The binder covers one face of a helix near the N-terminus of a DUF4440 domain-containing protein from Actinomycetes, together with a neighbouring loop. The helix mixes charged and hydrophobic side chains, while the loop offers acidic groups and exposed backbone. Every structure and outcome here is computed, and none is measured.

Target sequence: MVGKDVERVIGNELRLLTPAVRRSAEQVEKLLHPDFVEFGSSGRRWDRRAMVAAIGNELTDSEAPDVAEMRGLSDAVVLVTYLTDRTGRRARRSSLWRKADDGTWLLYFHQGTPLPT

Starting nanobody sequence: QVQLQESGGGLVQAGESLRLSCAASGGLSDIHWMGWFRQAPGKEREFVASILVSDDVTYAMDFVKGRFTISRDNSKNTLYLQMNSLKPEDTAVYYCAASRGYNFTRRAGKYDYWGQGTQVTVSS

Backbone model:
């Protein structure tokens, strides 16, 4: 695993937490894998098209995660885990990033798990 | 060994601006994150903003978002904090910090190198 690849994945994750990026369908699409899937906190499955349409409409907390931990699983797959806290609504989050054939890193899977209140 | 030296602090009136600089020297090849922290009297060091050295991705806390901008001049190994619309509550010692870890963190204990700090005082 090359250190620059890990840095690019962290940078991409933080961009997706940015309200300006989340409101831009073009920028979000450039970060999502064609086969992207998210399991929402309600258990609902979101695909790439649904996520691009919905991500900019969520109320978002712009605070940085407390810690974003990266682990390279292979030369082409990176796991990111972190905790978000949006006014007491905390969730643990996992993202799997995959390296495309052109060397770009795309978000393949995301899941947020709400913490108990 | 990495050395960090801040400059640009001072006394200003509320609403004014300051630009802090942090000159970095030494073995910088392993540094992945640089950032600014601040510490008011009697308080813990508080994360302000950080930048990913290789990609210029930045993150800043909400309490300074829109007023403070972190940036870097890679050619001079210098980190900046542009502070606009300063308020008395921004009064603190501002520290430059650097981390060898790839992971993003707001936790001061995860930063490996620290400057000596520069005082910023904002009067009403």
């Amino acid at each position: 695993m090359v250190g620059k690849d890990v840095e690019r994945v962290i940078g991409n994750e933080l961009r997706l937490l940015t309200p300006a990026v989340r409101r831009s369908a073009e920028q979000v699409e450039k970060l999502l894998h064609p086969d992207f899937v998210e399991f929402g906190s309600s258990g609902r499955r979101w695909d790439r098209r649904a996520m691009v349409a919905a991500i900019g409409n969520e109320l978002t907390d712009s605070e940085a995660p407390d810690v974003a931990e990266m682990r390279g699983l292979s030369d082409a797959v990176v796991l990111v885990t972190y905790l978000t806290d949006r006014t007491g609504r905390r969730a643990r989050r996992s993202s799997l990033w995959r390296k495309a054939d052109d060397g770009t890193w795309l978000l393949y899977f995301h899941q947020g798990t709400p913490l108990p209140t | 060994q990495v050395q960090l030296q801040e400059s640009g602090g001072g006394l200003v009136q509320a609403g004014e601006s300051l630009r802090l600089s942090c000159a970095a020297s030494g073995g910088l090849s392993d540094i992945h994150w640089m950032g600014w922290f601040r510490q008011a009297p009697g308080k813990e060091r508080e994360f302000v903003a950080s930048i990913l050295v290789s990609d210029d991705v930045t993150y800043a806390m909400d309490f300074v978002k829109g007023r403070f901008t972190i940036s870097r001049d890679n050619s001079k190994n210098t980190l900046y904090l542009q502070m606009n619309s300063l308020k008395p509550e921004d009064t603190a010692v501002y520290y430059c910090a650097a981390s060898r870890g790839y992971n993003f963190t707001r936790r001061a204990g995860k930063y490996d190198y620290w400057g000596q700090g520069t005082q910023v005082t904002v009067s009403s």

Numbering runs sequentially along each chain and follows no antibody scheme. The nanobody's CDR1 and CDR2 lie mainly against the helix, and CDR3 reaches both helix and loop. The starting design is the current lead until a variant improves on it.

## Round 1

What does V57E+R107H do? It gives a poorer predicted binder, with no reliable pose. In the current lead, binder Val57 rests on target Gly11, and binder Arg107 forms a salt bridge with target Asp66. Glutamate may fit badly against the helix, and mostly neutral histidine is unlikely to keep the bridge.

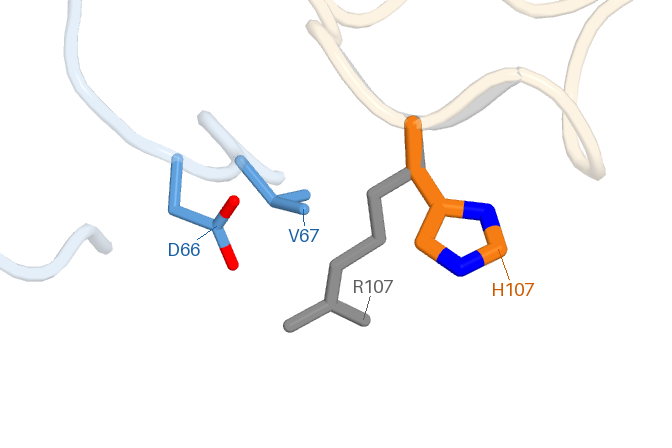
R107H near target Asp66 and Val67, overlaid on the earlier pose, with the old side chain gray, the new one orange and target residues blue, as in all close-ups. Here and below, any dashes link polar atoms that lie close in one sampled model; the text counts only contacts that most of the models share.

## Round 2

How does N103D+F104L fare? This pair is a poorer predicted binder and cannot be placed with confidence. Binder Asn103 normally hydrogen-bonds to the backbone of target Met70, while binder Phe104 packs against target Leu14, Ala64 and Pro65. Neither substitution can be blamed individually.

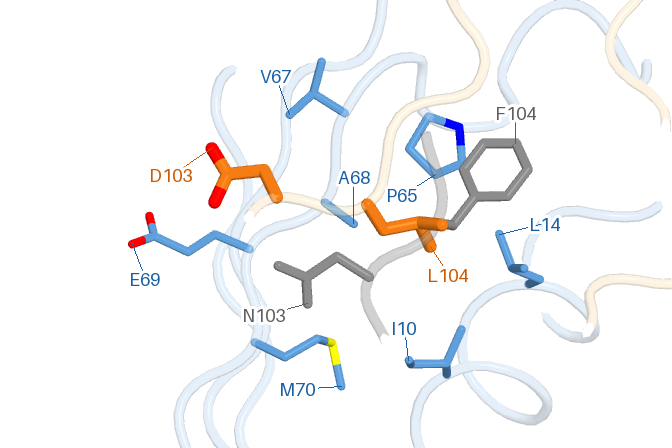
N103D+F104L near target Leu14, Pro65, Ala68 and Met70.

## Round 3

What follows from Y102S+N103R? The result is a poorer predicted binder whose position is uncertain. Serine replaces the binder ring lying across target Gly3, Val6 and Glu7, and arginine brings a long, charged chain beside target Ala68 and Glu69. Either could unsettle CDR3.

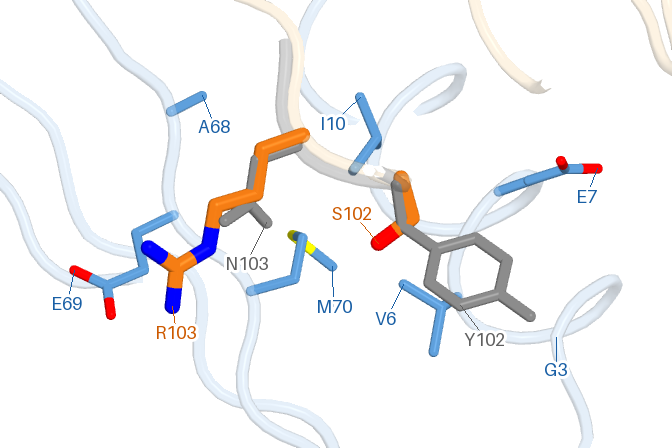
Y102S+N103R overlaid on the earlier pose, near target Val6, Glu7, Ala68 and Glu69.

## Round 4

And N103E+T105V? It too is a poorer predicted binder without a dependable pose. Binder Thr105 only grazes target Asp66 and Val67. Glutamate at binder position 103 may be too long to preserve the backbone bond to target Met70, though that is conjecture.

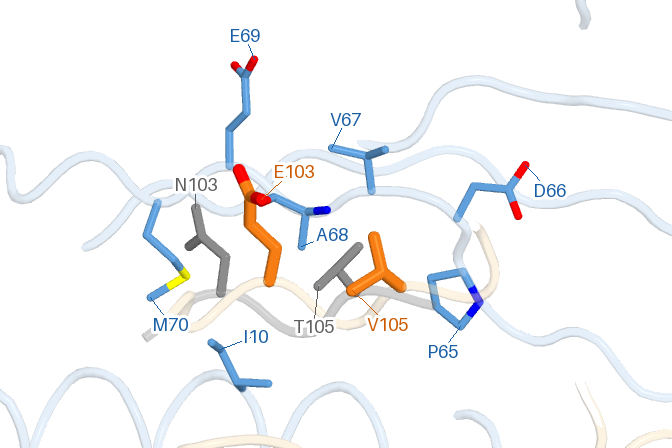
N103E+T105V near target Asp66, Val67, Ala68 and Met70.

## Round 5

What happens with D55E? The variant is a better predicted binder and becomes the current lead. Binder Asp55 formed a salt bridge with target Arg15. Glu55 keeps it, also pairs with target Arg8, packs on Glu7 and Arg8, and hydrogen-bonds to Arg15 through backbone. The extra methylene apparently brings both arginines within reach.

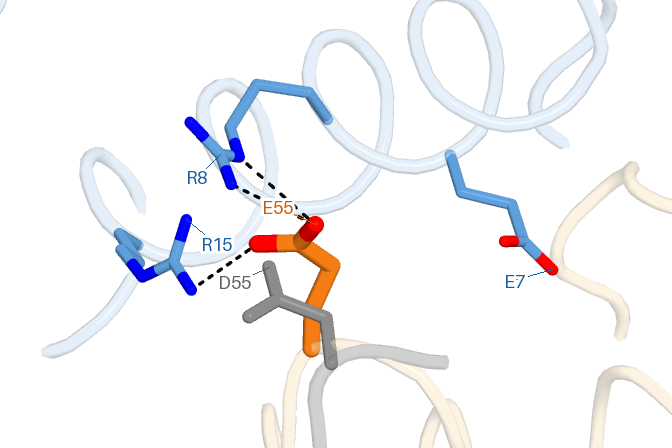
D55E with target Glu7, Arg8 and Arg15.

## Round 6

Where does L52V+N103Y+F104V lead? To a poorer predicted binder, with an unresolved pose. Valines shorten binder Leu52, which touches target Glu7, and Phe104, which touches target Leu14 and Pro65, while tyrosine adds bulk beside target Ala68. Lost hydrophobic reach is one possible cause.

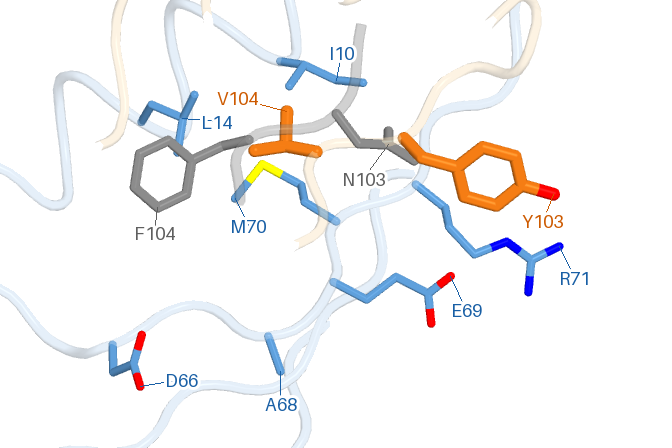
N103Y+F104V near target Ile10, Leu14, Ala68 and Met70.

## Round 7

How does H32K+N103D compare? It is a better predicted binder, and both substitutions carry forward. Binder His32 hydrogen-bonded to target Glu7, whereas positively charged Lys32 forms a salt bridge with it. Binder Asp103 retains the bond to the target's Met70 backbone and packs on Ala68 and Glu69. The new charge pair is a plausible source of the gain, although it is not tested alone.

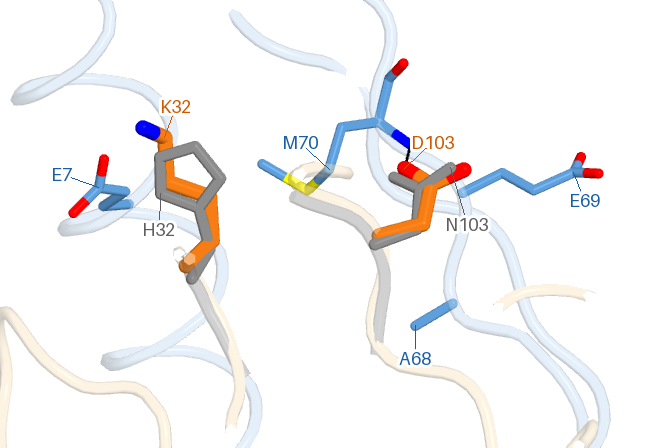
H32K+N103D with target Glu7, Ala68, Glu69 and Met70.

## Round 8

What is the effect of Y102P+F104L? A better predicted binder emerges and takes over as the current lead. Binder Pro102 gives up most of tyrosine's helix contact but may stiffen CDR3. Binder Leu104 keeps the backbone hydrogen bond with target Ala68 and the packing on Leu14 and Pro65, and now also packs on Ile10 and Ala68. Both substitutions from round 2 are now present, so their effect seems to depend on their surroundings.

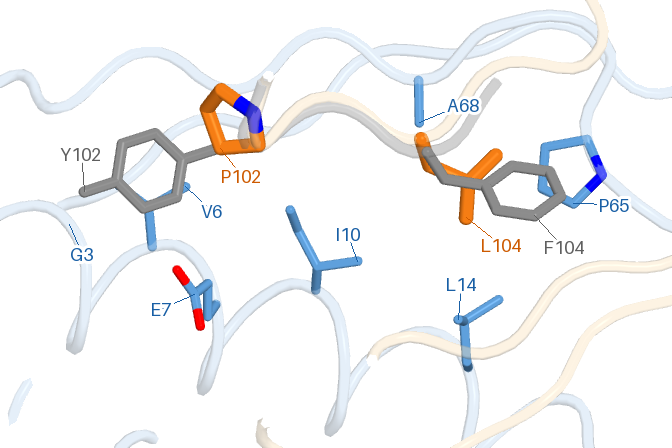
Y102P+F104L with target Val6, Ile10, Leu14, Pro65 and Ala68.

## Round 9

What about S99R+D103N+T105N? It is neither a better nor a poorer predicted binder, so the current lead stays. Binder position 99 has no lasting target contact either way. Binder Asn103 gains packing on target Met70, while Asn105 loosens from target Val67, and binder Tyr59 and Leu104 leave target Leu14. These shifts may cancel out.

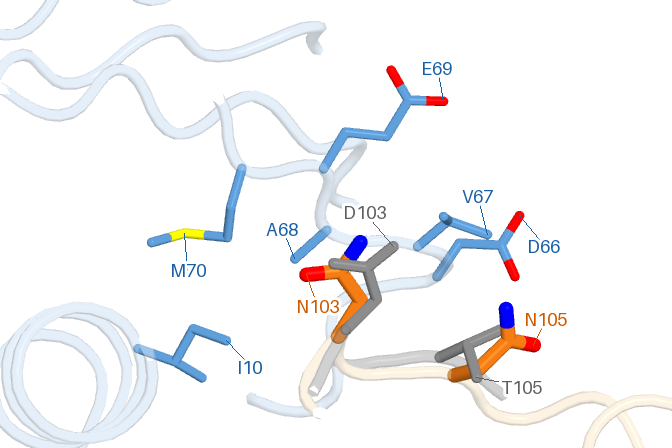
D103N+T105N near target Asp66, Val67 and Met70.

## Round 10

What comes of L52I+L104F+T105L? The variant is a far poorer predicted binder, with no trustworthy pose. Binder Leu52 and Leu104 both pack on target Ile10, and Thr105 on target Val67. Altered branching and added bulk may disrupt that fit, even though phenylalanine served at position 104 in earlier designs.

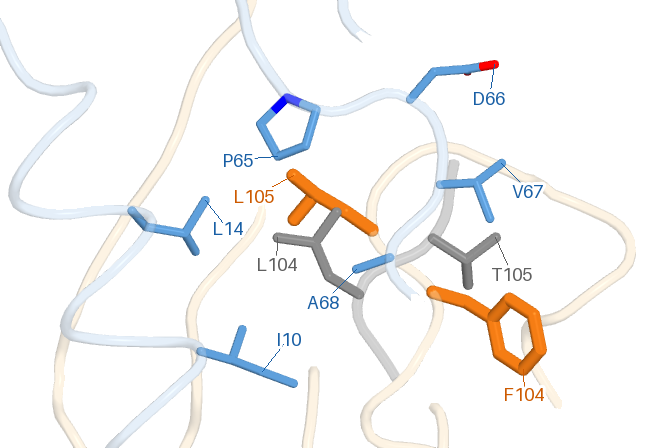
L104F+T105L near target Ile10, Leu14, Pro65 and Val67.

## Round 11

How does K32H+T105N turn out? It is a much poorer predicted binder. At binder position 32, the salt bridge with target Glu7 reverts to a hydrogen bond, while Asn105 packs on target Val67 as threonine did. Because T105N was tolerated in round 9, the lost charge is the likelier cause.

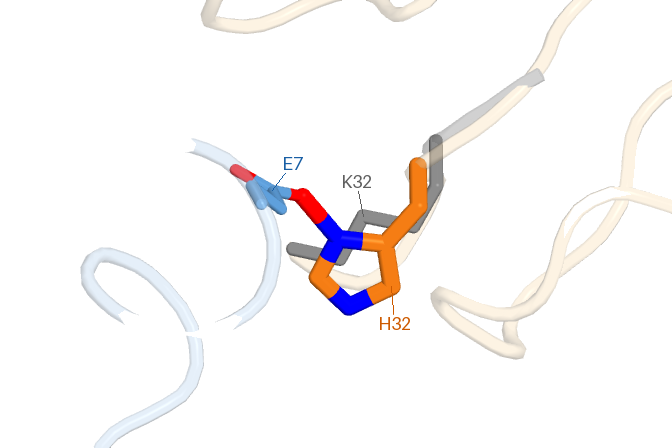
K32H beside target Glu7.

## Round 12

What does E55T+R106D bring? It yields a far poorer predicted binder that finds no settled position. Threonine cannot replace binder Glu55's salt bridges to target Arg8 and Arg15. Binder Arg106 pairs with target Asp66, which aspartate would be expected to repel. Either substitution could account for the drop.

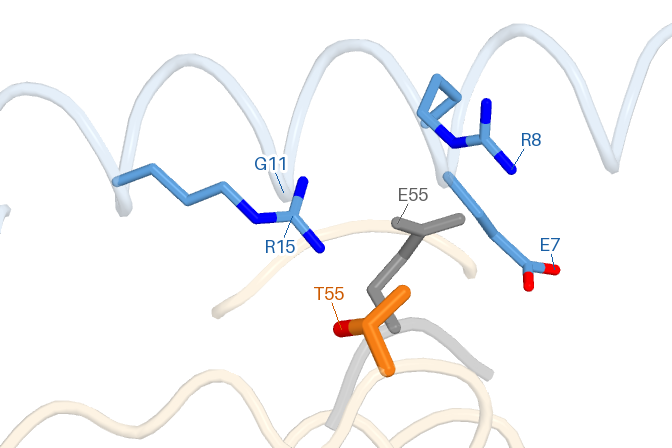
E55T overlaid on the earlier pose, near target Glu7, Arg8, Gly11 and Arg15.

## Round 13

How does V57A+D103H+R107Y perform? This is a poorer predicted binder. Binder His103 gains a hydrogen bond to the target's Ala68 backbone, and Tyr107 gains one to target Asp66. However, binder Ala57 no longer reaches target Arg15, and binder Tyr59 and Leu104 lose target Leu14. The lost packing may outweigh the new polar contacts.

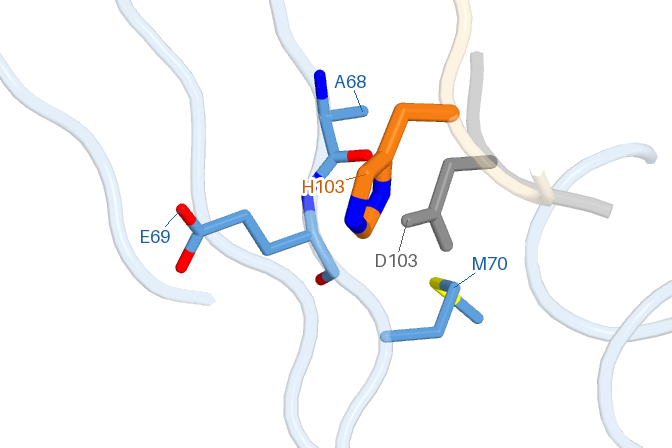
D103H with target Ala68, Glu69 and Met70.

## Round 14

What results from S99R+T105N+K110A? The combination is a better predicted binder and becomes the current lead. Binder positions 99 and 110 have no persistent target contact before or after, and Asn105 only brushes target Asp66 and Val67, so direct contacts do not explain the gain. Binder Pro102 now packs on target Glu7 and Leu104 on target Val67, hinting at a shift in CDR3. Comparison with round 9 suggests that K110A, keeping Asp103, or both matter.

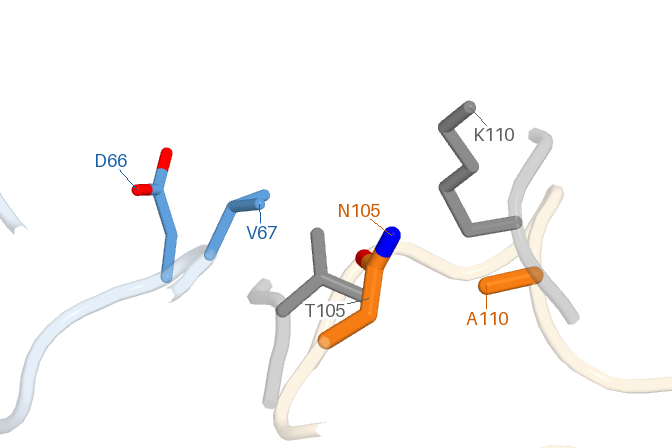
T105N+K110A, with target Asp66 and Val67.

## Round 15

What does E55W do? This substitution alone makes a far poorer predicted binder, with no credible pose. Binder Glu55 bridges target Arg8 and Arg15, and tryptophan replaces its charge with a bulky neutral ring. The site appears to favor an acid.

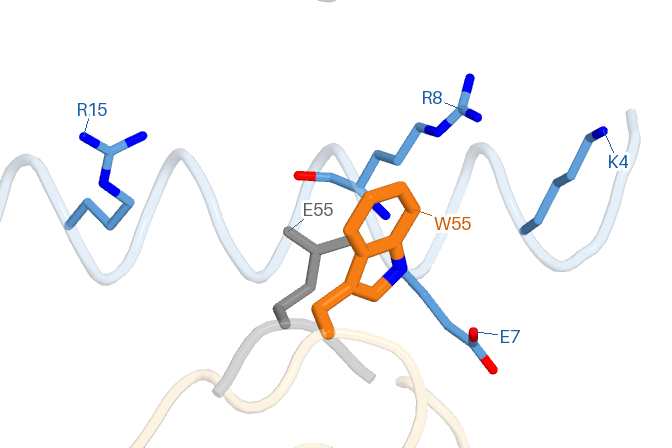
E55W near target Lys4, Glu7, Arg8 and Arg15.

## Round 16

And K32R+L104F+R106G? A much poorer predicted binder results, and its placement is unreliable. Arginine preserves the charge facing target Glu7, but phenylalanine enlarges the side chain beside target Ile10 and Leu14. Glycine removes binder Arg106's salt bridge with target Glu63 and may loosen its backbone bond with target Asp66. Their separate effects are unknown.

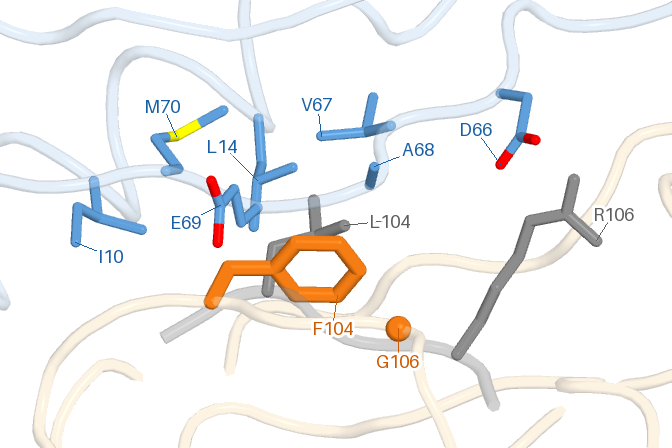
L104F+R106G near target Ile10, Leu14, Asp66 and Ala68.

## Round 17

How does V57L+P102Y fare? It is a far poorer predicted binder, lacking a convincing pose. Binder Val57 packs on target Leu14, and Pro102 on target Val6 and Glu7. Leucine may crowd the helix, or tyrosine, tolerated earlier, may no longer suit the altered CDR3.

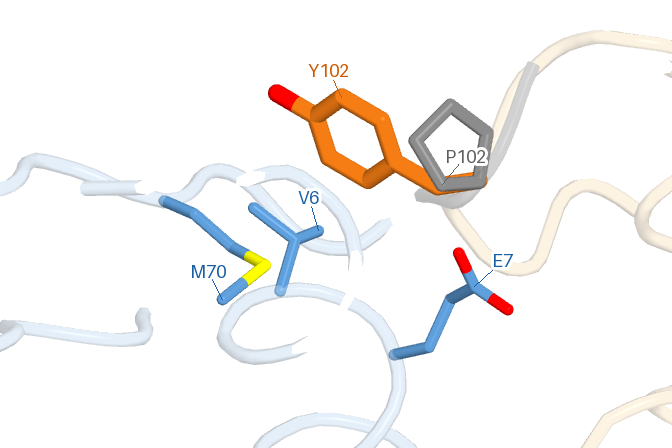
P102Y overlaid on the earlier pose, near target Val6, Glu7 and Met70.

## The resulting design

The best design comes from round 14 and carries H32K+D55E+S99R+Y102P+N103D+F104L+T105N+K110A. It is a far better predicted binder than the start, although its modelled interface is only moderately certain.

Final nanobody sequence: QVQLQESGGGLVQAGESLRLSCAASGGLSDIKWMGWFRQAPGKEREFVASILVSEDVTYAMDFVKGRFTISRDNSKNTLYLQMNSLKPEDTAVYYCAARRGPDLNRRAGAYDYWGQGTQVTVSS

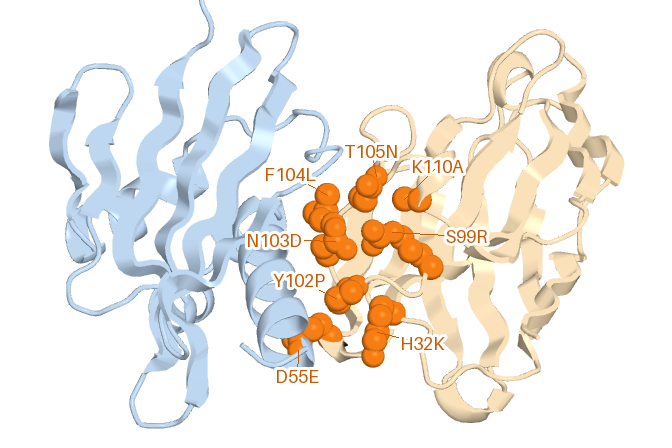
The final complex, with the target pale blue, the binder pale orange and side chains that differ from the start as orange spheres.

## What the target wants

The predictions favor complementary charges on the helix: glutamate at binder position 55 for target Arg8 and Arg15, the best-isolated finding, and lysine at 32 for target Glu7. Target Ile10 and Leu14 call for hydrophobic cover, supplied by binder Trp33, Val57, Tyr59 and Leu104. Leu104 is favored together with Pro102, though that pairing is never introduced one residue at a time.

Along the target loop, the models favor arginines at binder positions 106 and 107 for Glu63 and Asp66, plus backbone hydrogen bonds from binder 104 to Ala68 and from 106 to Asp66. They disfavor losing the acid at 55. Less certainly, since those substitutions come in groups, they also argue against removing positive charge at 32, 106 or 107, and against restoring aromatic rings at 102 or 104 in the remodelled CDR3.